The target is a Rieske domain-containing protein from Pseudomonadota.

Target sequence: MSFERGIVLAQLDALQDPGALVVVPHPDEPFASILLTRKGDRIAAFRNKCPHAGYPLQRSDGRVMVQEGRYIVCAAHGASFGIEDGRCAGGPCNNGDALERIAIVVRDGVVRVA

Starting nanobody, numbered sequentially along the chain: QVQLVESGGGLVQSGDSLRLSCTASGRPFSELVIGWYRQAPGKRRELVADIGPRGLTFYADSVKGRFTISRDNTKDTVYLQMNSLKPEDTAVYYCNAAIFFEIGDYWGKGTQVTVSS

Computed backbone of the complex, before any changes:
Amino acid sequence: MSFERGIVLAQLDALQDPGALVVVPHPDEPFASILLTRKGDRIAAFRNKCPHAGYPLQRSDGRVMVQEGRYIVCAAHGASFGIEDGRCAGGPCNNGDALERIAIVVRDGVVRVA
Amino acid sequence: QVQLVESGGGLVQSGDSLRLSCTASGRPFSELVIGWYRQAPGKRRELVADIGPRGLTFYADSVKGRFTISRDNTKDTVYLQMNSLKPEDTAVYYCNAAIFFEIGDYWGKGTQVTVSS
């Protein structure tokens, strides 16, 4: 499912620094979720689908594992991705694999699809 | 840092047209997503329209079909063409600039648009 430009994803203050948050822009499409990440003055958004096996990255309690403030760790099989660029950094993902980036901006304290 | 200068506001009658301009400086224009917010007295500031560096646009439902946003990369300027203006379009219009994947946005000081019946 593609995400329309302008859709609100989160309030910026809902993201810890560093941190990650899974959001569901369309409540009736729970598997079409977005992984938001924050580190310093950078923010990123990715389709919440691990390229290894296609699973969402969050734990069963909804939280996303952030290791060393540098990596997002997929809860299913432990694949690691850079918090800023979403590129495979270790575990069961191939070199060159990456999370699918979604263009976003922060405006008036709100994270939106851009 | 980014500086934004708006112009083109004024007093017009219902049904008239008006064109707002926003000129940006301080960062390369190709990095900026630029748009317009408006704030009427007693109301929250709302996003009206924006345009990304590649020309993709967004419009609020209340202005679709009446307002057109455009971008001139040779003049580092974004325009908002406002047609079929209504009294409910009366507000201070603020230019806003944001950069993909960066926290922090930038605001102009605003320009008043007043639409009389």
């Amino acid at each position: 499912m593609s995400f329309e430009r302008g859709i609100v994803l989160a309030q910026l203050d809902a993201l810890q620094d560093p941190g990650a948050l899974v959001v569901v822009p369309h409540p009736d499409e729970p598997f079409a979720s977005i992984l938001l990440t924050r580190k310093g003055d950078r923010i990123a958004a990715f389709r919440n689908k691990c390229p290894h096996a296609g699973y969402p990255l969050q734990r069963s309690d909804g939280r996303v594992m952030v290791q060393e403030g540098r990596y997002i760790v997929c809860a299913a099989h432990g694949a690691s991705f850079g918090i800023e660029d979403g590129r495979c950094a270790g575990g069961p993902c191939n070199n060159g694999d990456a999370l699918e980036r979604i263009a976003i901006v922060v405006r008036d304290g709100v994270v939106r699809v851009a | 840092q980014v500086q934004l200068v708006e112009s083109g506001g004024g007093l017009v009658q219902s049904g008239d047209s008006l064109r707002l301009s926003c000129t940006a400086s301080g960062r390369p224009f190709s990095e900026l997503v630029i748009g317009w917010y408006r704030q009427a007295p007693g109301k929250r500031r709302e996003l009206v329209a924006d345009i990304g560096p590649r020309g993709l646009t967004f419009y609020a439902d209340s202005v679709k079909g009446r307002f057109t946003i455009s971008r001139d990369n040779t003049k580092d300027t974004v325009y908002l063409q406002m047609n079929s203006l209504k009294p409910e379009d009366t507000a201070v219009y603020y230019c806003n600039a944001a950069i993909f994947f960066e926290i922090g946005d930038y605001w102009g000081k605003g320009t008043q648009v007043t639409v009389s019946s």

All structures and binding outcomes here are computed, not measured.

E102K+I103V, in the binder's CDR3, probably improves binding. Glu102 pairs with target Arg42, whereas Lys102 forms a salt bridge with the neighboring Asp41. The smaller Val103 gives up target Arg38 but still rests on Leu12 and Ile43 and keeps its backbone hydrogen bond to Asp41. Either swap could be responsible, and both enter the running best.

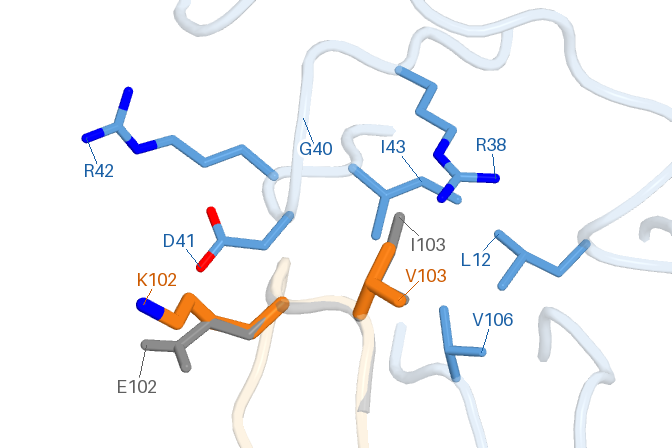
E102K and I103V near target Leu12, Asp41, Arg42 and Ile43, with old side chains gray, new ones orange and target residues blue. Throughout, dashed lines are the polar contacts of just the one model drawn; only those that persist from model to model count as bonds in the text.

After F58N+A98Y, modelled binding moves sharply downward from the running best. The variant has no reliable placement, so explanations are inferences. Asn58 removes a CDR2 ring that lies on target Arg5 and Gly6, while Tyr98 may crowd the space that a CDR3 alanine fills against Val105 and Arg107.

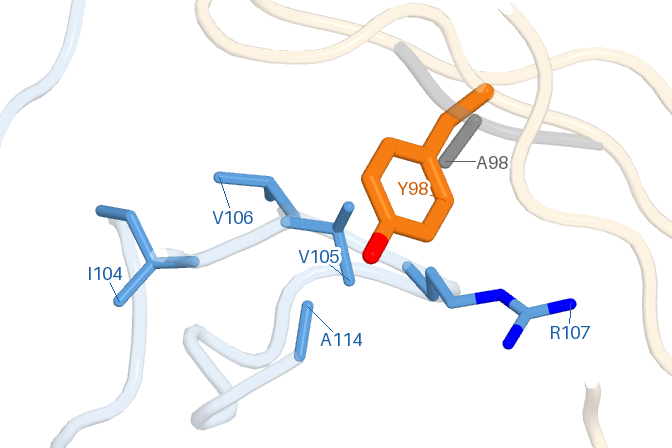
A98Y laid onto the earlier pose, near target Val105 and Arg107.

D50S+T57Q+F58Y+V103I: predicted binding deteriorates greatly, and the docking becomes uncertain. Asp50 in CDR2 forms salt bridges with both target Arg5 and Arg107, which neutral serine cannot do. That makes it a stronger suspect than the peripheral Gln57, the conservative Tyr58 or the restored Ile103.

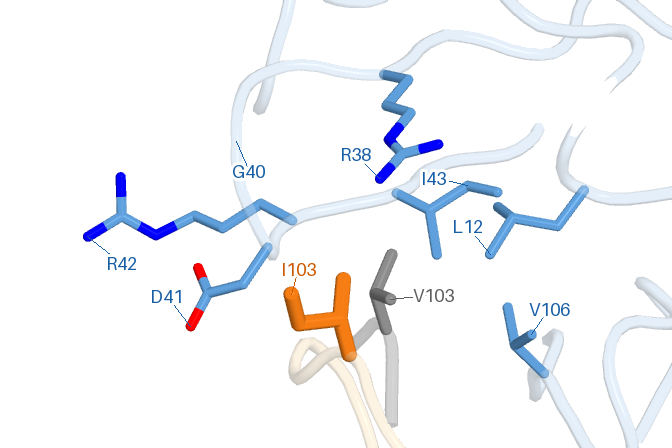
V103I laid onto the earlier pose, near target Leu12, Arg38 and Ile43.

I34G+D50N+L56N+N96R likely disfavors complex formation strongly. The binder adopts a different pose, with Asn50 hydrogen-bonding to target Gly78, Asn56 to Cys93 and Asn94, and Arg96 to Ala75 and Ala76. Gly34 makes no lasting contact. Losing an acid and adding a base beside target Arg107 plausibly makes the original site inhospitable.

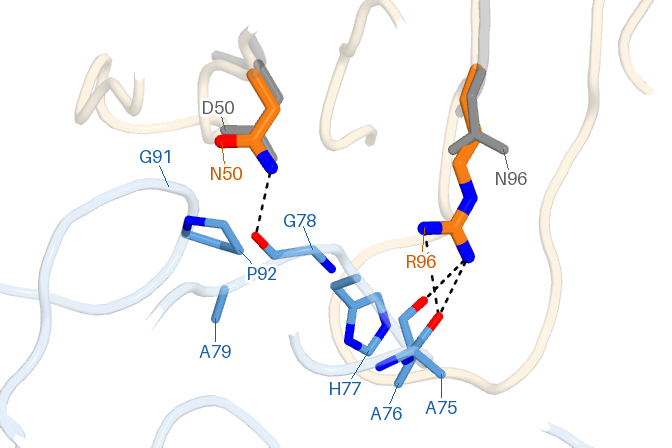
D50N and N96R, with the old binder laid onto the new pose, near target Ala75, Ala76 and Gly78.

If the binder acquires G52L+L56D+F58L+F101Y, the complex is expected to be more stable. Leu52 turns a glancing contact with target Arg5 into packing, and Leu58 stays on that arginine, whose long aliphatic stem suits nonpolar neighbors. Asp56 loses the backbone hydrogen bond that Leu56 makes there. In CDR3, Tyr101 preserves the backbone pairing with target Ile43 and Ile104 and lies against Arg101 and Ala103. All four are carried forward, with no single swap shown to be the cause.

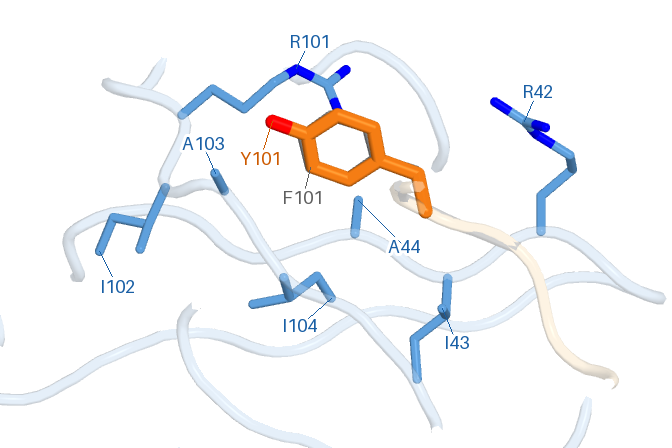
F101Y near target Ile43, Arg101, Ala103 and Ile104.

With I99V+F100L+K102R+V103I, all in CDR3, predicted binding goes down. Val99 remains marginal, and Leu100 only grazes target Val105 and Ala114, which Phe100 covers. Arg102 loses the bridge to target Asp41 and sits against the like-charged Arg42. Ile103 regains target Arg38, evidently without making up for the rest.

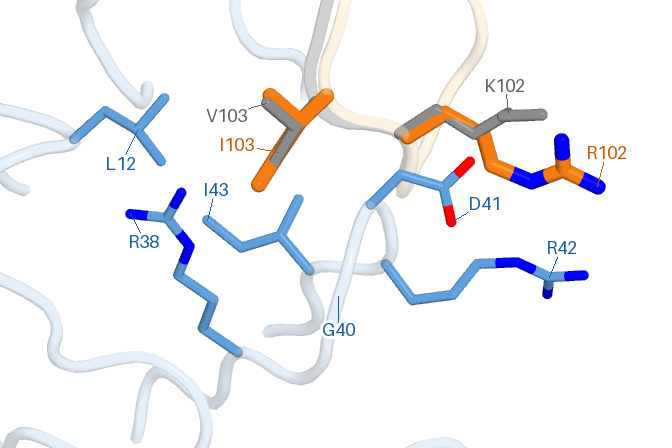
K102R and V103I near target Arg38, Asp41 and Arg42.

V33L+G35R+D50E+Y101K probably impairs binding severely, and no dependable complex emerges. Leu33 adds bulk in CDR1 against target Val105, and Glu50 lengthens the acid serving Arg5 and Arg107. Arg35 and Lys101 would bring positive charge toward target Arg107 and Arg101, respectively, so repulsion is a reasonable guess.

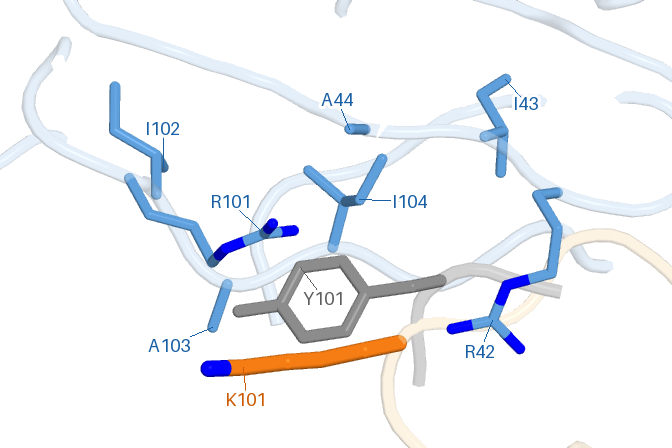
Y101K laid onto the earlier pose, near target Ile43, Arg101 and Ile104.

Per the model, binding after I34M+R54E+F100L+G104P moves upward, and this variant becomes the running best. The contacts do not explain why. Met34, Glu54 and Pro104 have no persistent target partner, and Leu100 touches less than the ring it replaces, although binder Val103 shifts from target Ile43 to Val106. Proline may stiffen CDR3, and Glu54 may suit an arginine-rich surface at a distance.

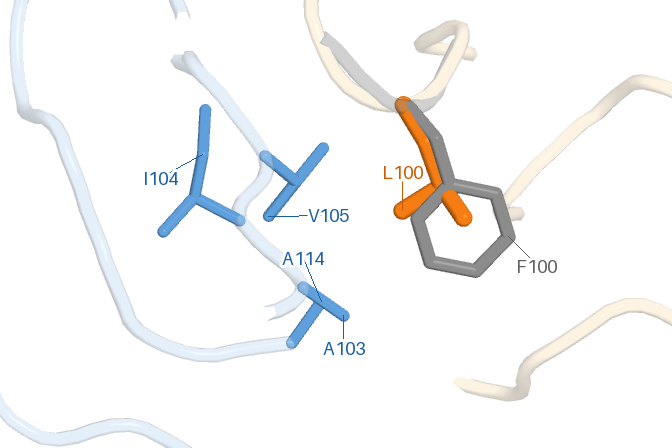
F100L near target Ile104, Val105 and Ala114.

L58F+N96L+Y101F+D105E: computed binding falls far below the running best, with no well-defined pose. Both phenylalanines are tolerated in earlier designs, which directs suspicion to the other CDR3 swaps. Leu96 removes a polar group beside target Arg107, and Glu105 lengthens the acid that hydrogen-bonds to the backbone of Asp108.

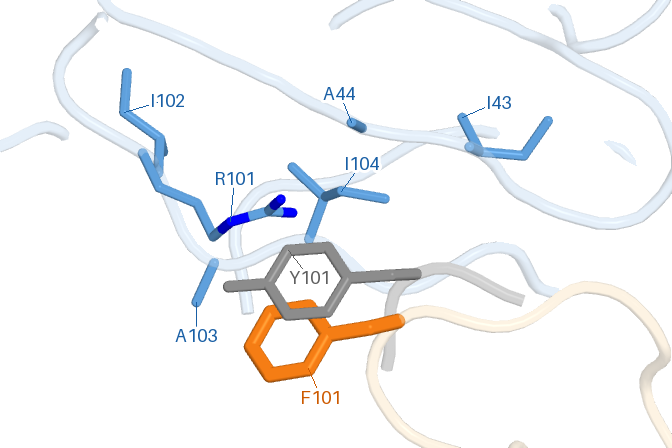
Y101F laid onto the earlier pose, near target Ile43, Arg101 and Ile104.

D50E+A98Q likely disfavors complex formation by a wide margin, leaving the binder's position unresolved. Both swaps lengthen side chains that meet target Arg107. Glu50 keeps the negative charge, so the trouble may be one of fit, in the reach of the acid or the bulk of Gln98.

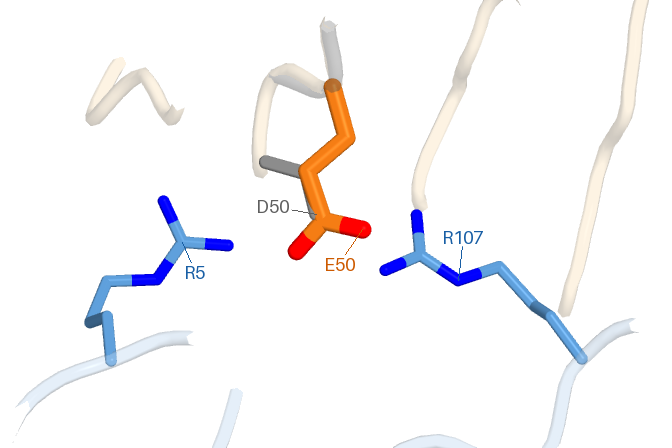
D50E laid onto the earlier pose, near target Arg5 and Arg107.

Assuming the binder takes on D50P+N96Y, the modelled complex is much less stable and has no trustworthy geometry. Proline cannot bridge target Arg5 and Arg107 and may distort the binder's strand. Tyr96 puts a large ring where a compact asparagine rests on Arg107.

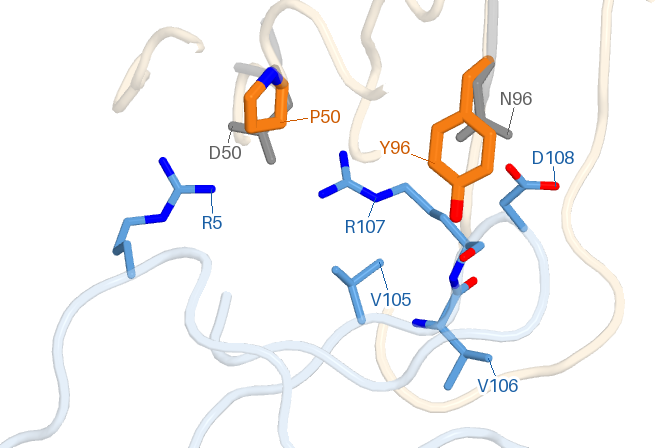
D50P and N96Y laid onto the earlier pose, near target Arg5 and Arg107.

For D56Q+D105W, predicted binding goes down steeply. Gln56 gains packing on target Arg5, and Trp105 spreads across Val106 to Gly109. However, binder framework Arg45 loses its salt bridge with target Asp108, and binder Asp50 no longer packs on Arg107. Added surface apparently fails to repay these losses and the removal of two acids.

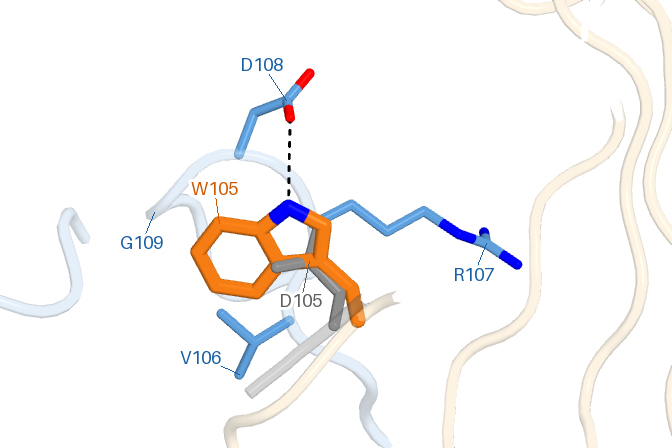
D105W near target Val106, Arg107, Asp108 and Gly109.

L52E+Y101A+V103A+D105S probably weakens binding greatly. Glu52 gains a salt bridge with target Arg5, but the CDR3 swaps all shrink side chains. Both alanines keep their backbone hydrogen bonds, yet position 101 loses its packing and position 103 no longer reaches target Leu12. Ser105 lacks the bond to Asp108. Backbone pairing seems to need side-chain support.

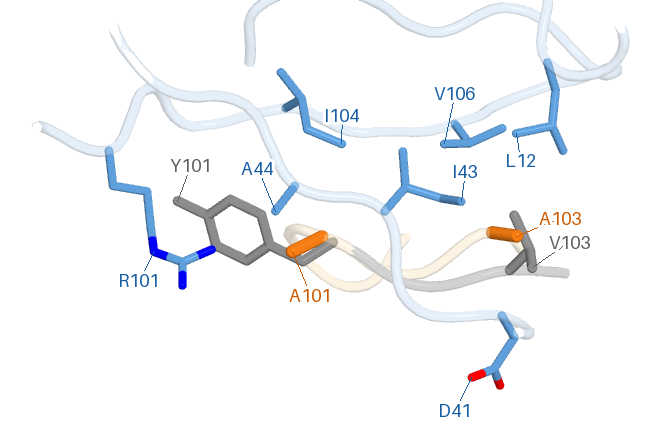
Y101A and V103A near target Leu12, Asp41, Ile43 and Ile104.

Following D50Q+D56R+Y101W+D105E, the model moves binding far downward and cannot place the binder with any assurance. Gln50 gives up the charge that holds target Arg5 and Arg107, and Arg56 adds a like charge near Arg5. Any effect of the larger Trp101 near target Ile104, or of Glu105 near Asp108, cannot be separated out.

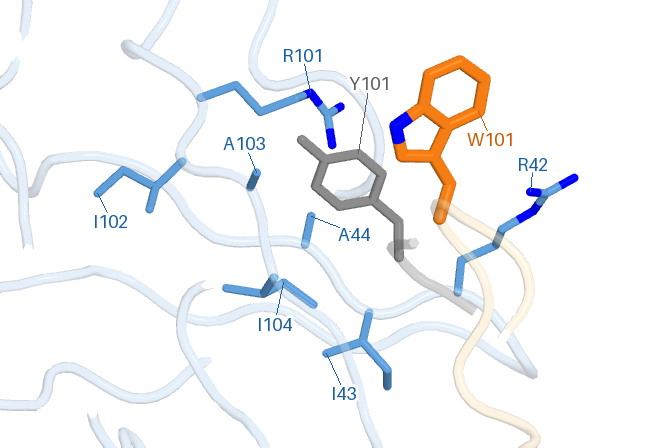
Y101W laid onto the earlier pose, near target Ile43, Arg101 and Ile104.

L52W+K102N: predicted binding deteriorates versus the running best. Trp52 extends to target Ala114, while target Arg5 pairs with binder Glu54 and Asp56 and loses its bonds to Asp50 and Thr57. Asn102 removes the like charge near target Arg42 but only brushes Asp41. The new salt bridges may be a poor exchange for the old arrangement.

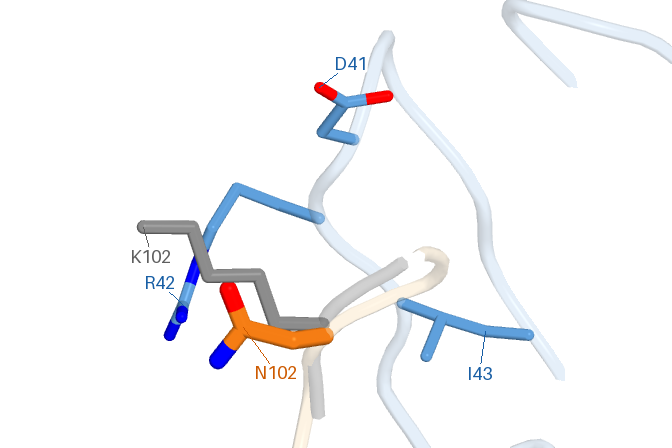
K102N near target Asp41, Arg42 and Ile43.

L52F+D56G+L58F+D105E likely disfavors complex formation. Phe52 reaches target Val105 and Ala114, Phe58 adds Gly6, and Glu105 adds a hydrogen bond to the backbone of Gly109, while Gly56 stays marginal. Again, though, binder Asp50 and Thr57 lose their bonds to target Arg5. A ring at position 52 may displace that arginine.

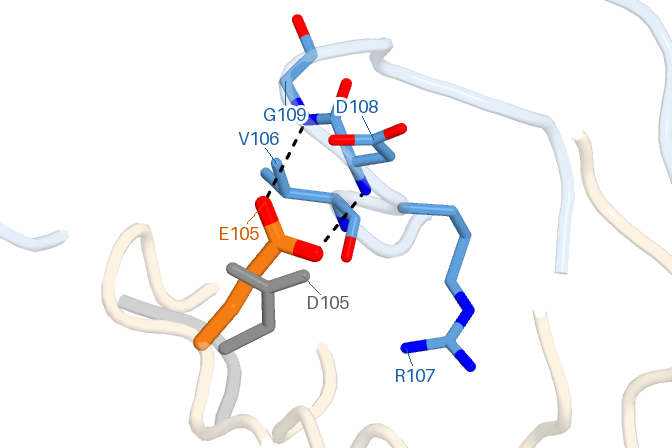
D105E near target Arg107, Asp108 and Gly109.

Should the binder acquire D50E+L100F+Y101L+V103N, the complex is predicted to be far less stable, with no clear binding mode. Phe100 merely restores the starting residue. Glu50 again alters the acid at target Arg5 and Arg107, Leu101 removes the ring beside Ile104, and Asn103 sets a polar amide against nonpolar Leu12 and Val106.

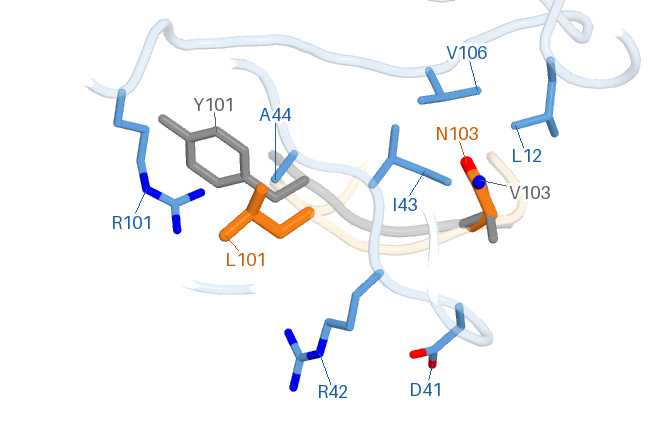
Y101L and V103N laid onto the earlier pose, near target Leu12, Ile43 and Val106.

With N96R+Y101R, computed binding goes down heavily, and the pose is uncertain. Binder Arg96 would face target Arg107, and binder Arg101 would face the target's own Arg101. Charge repulsion at either place could account for the result.

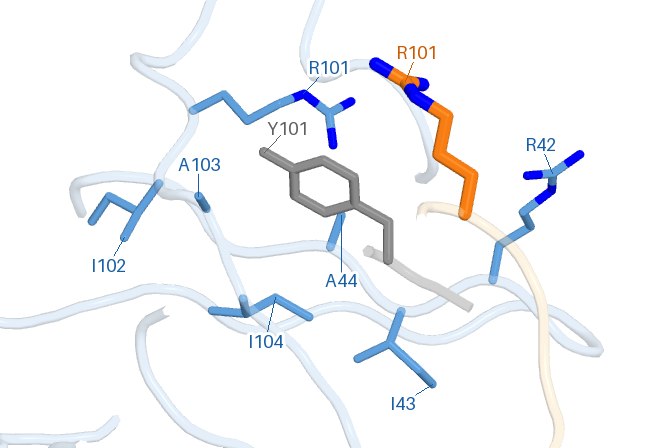
Y101R laid onto the earlier pose, near target Ile43, Arg101 and Ile104.

The best design overall combines E102K+I103V, G52L+L56D+F58L+F101Y and I34M+R54E+F100L+G104P. Its modelled interface is well defined, and it is predicted to bind far better than the starting nanobody.

Final sequence: QVQLVESGGGLVQSGDSLRLSCTASGRPFSELVMGWYRQAPGKRRELVADILPEGDTLYADSVKGRFTISRDNTKDTVYLQMNSLKPEDTAVYYCNAAILYKVPDYWGKGTQVTVSS

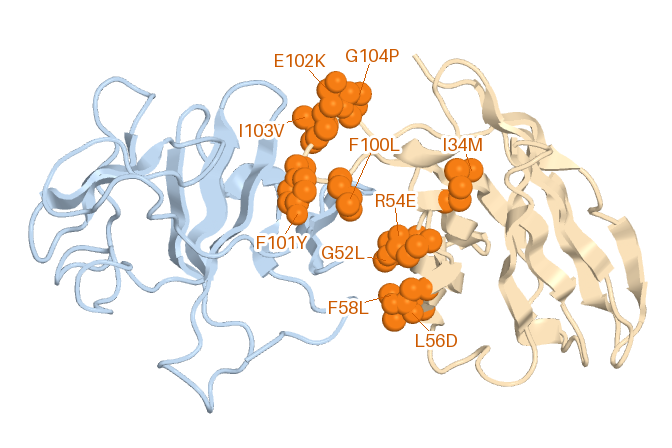
The whole final complex, with the target pale blue, the binder pale orange and side chains that differ from the start as orange spheres.

The predictions favor a binder that accommodates target Arg5 and Arg107. Binder Asp50 bridges both, and every variant replacing it fares much worse, even with glutamate, although it is never changed alone. Leucines at binder positions 52 and 58 suit Arg5, while compact Asn96 and Ala98 suit Arg107. Binder Asp105 and Arg45 hold the adjacent target Asp108.

In CDR3, the predictions favor backbone pairing with target Asp41, Ile43 and Ile104, supported by tyrosine or phenylalanine at binder position 101, lysine at 102 and a branched nonpolar residue such as valine at 103. They argue against positive charge facing the target's arginines, bulk at binder positions 96, 98 and 105, rings at 52, and trimming 101 and 103 to alanine. Extra contacts appear to be of little use when they disturb the existing bonds to target Arg5 and Asp108.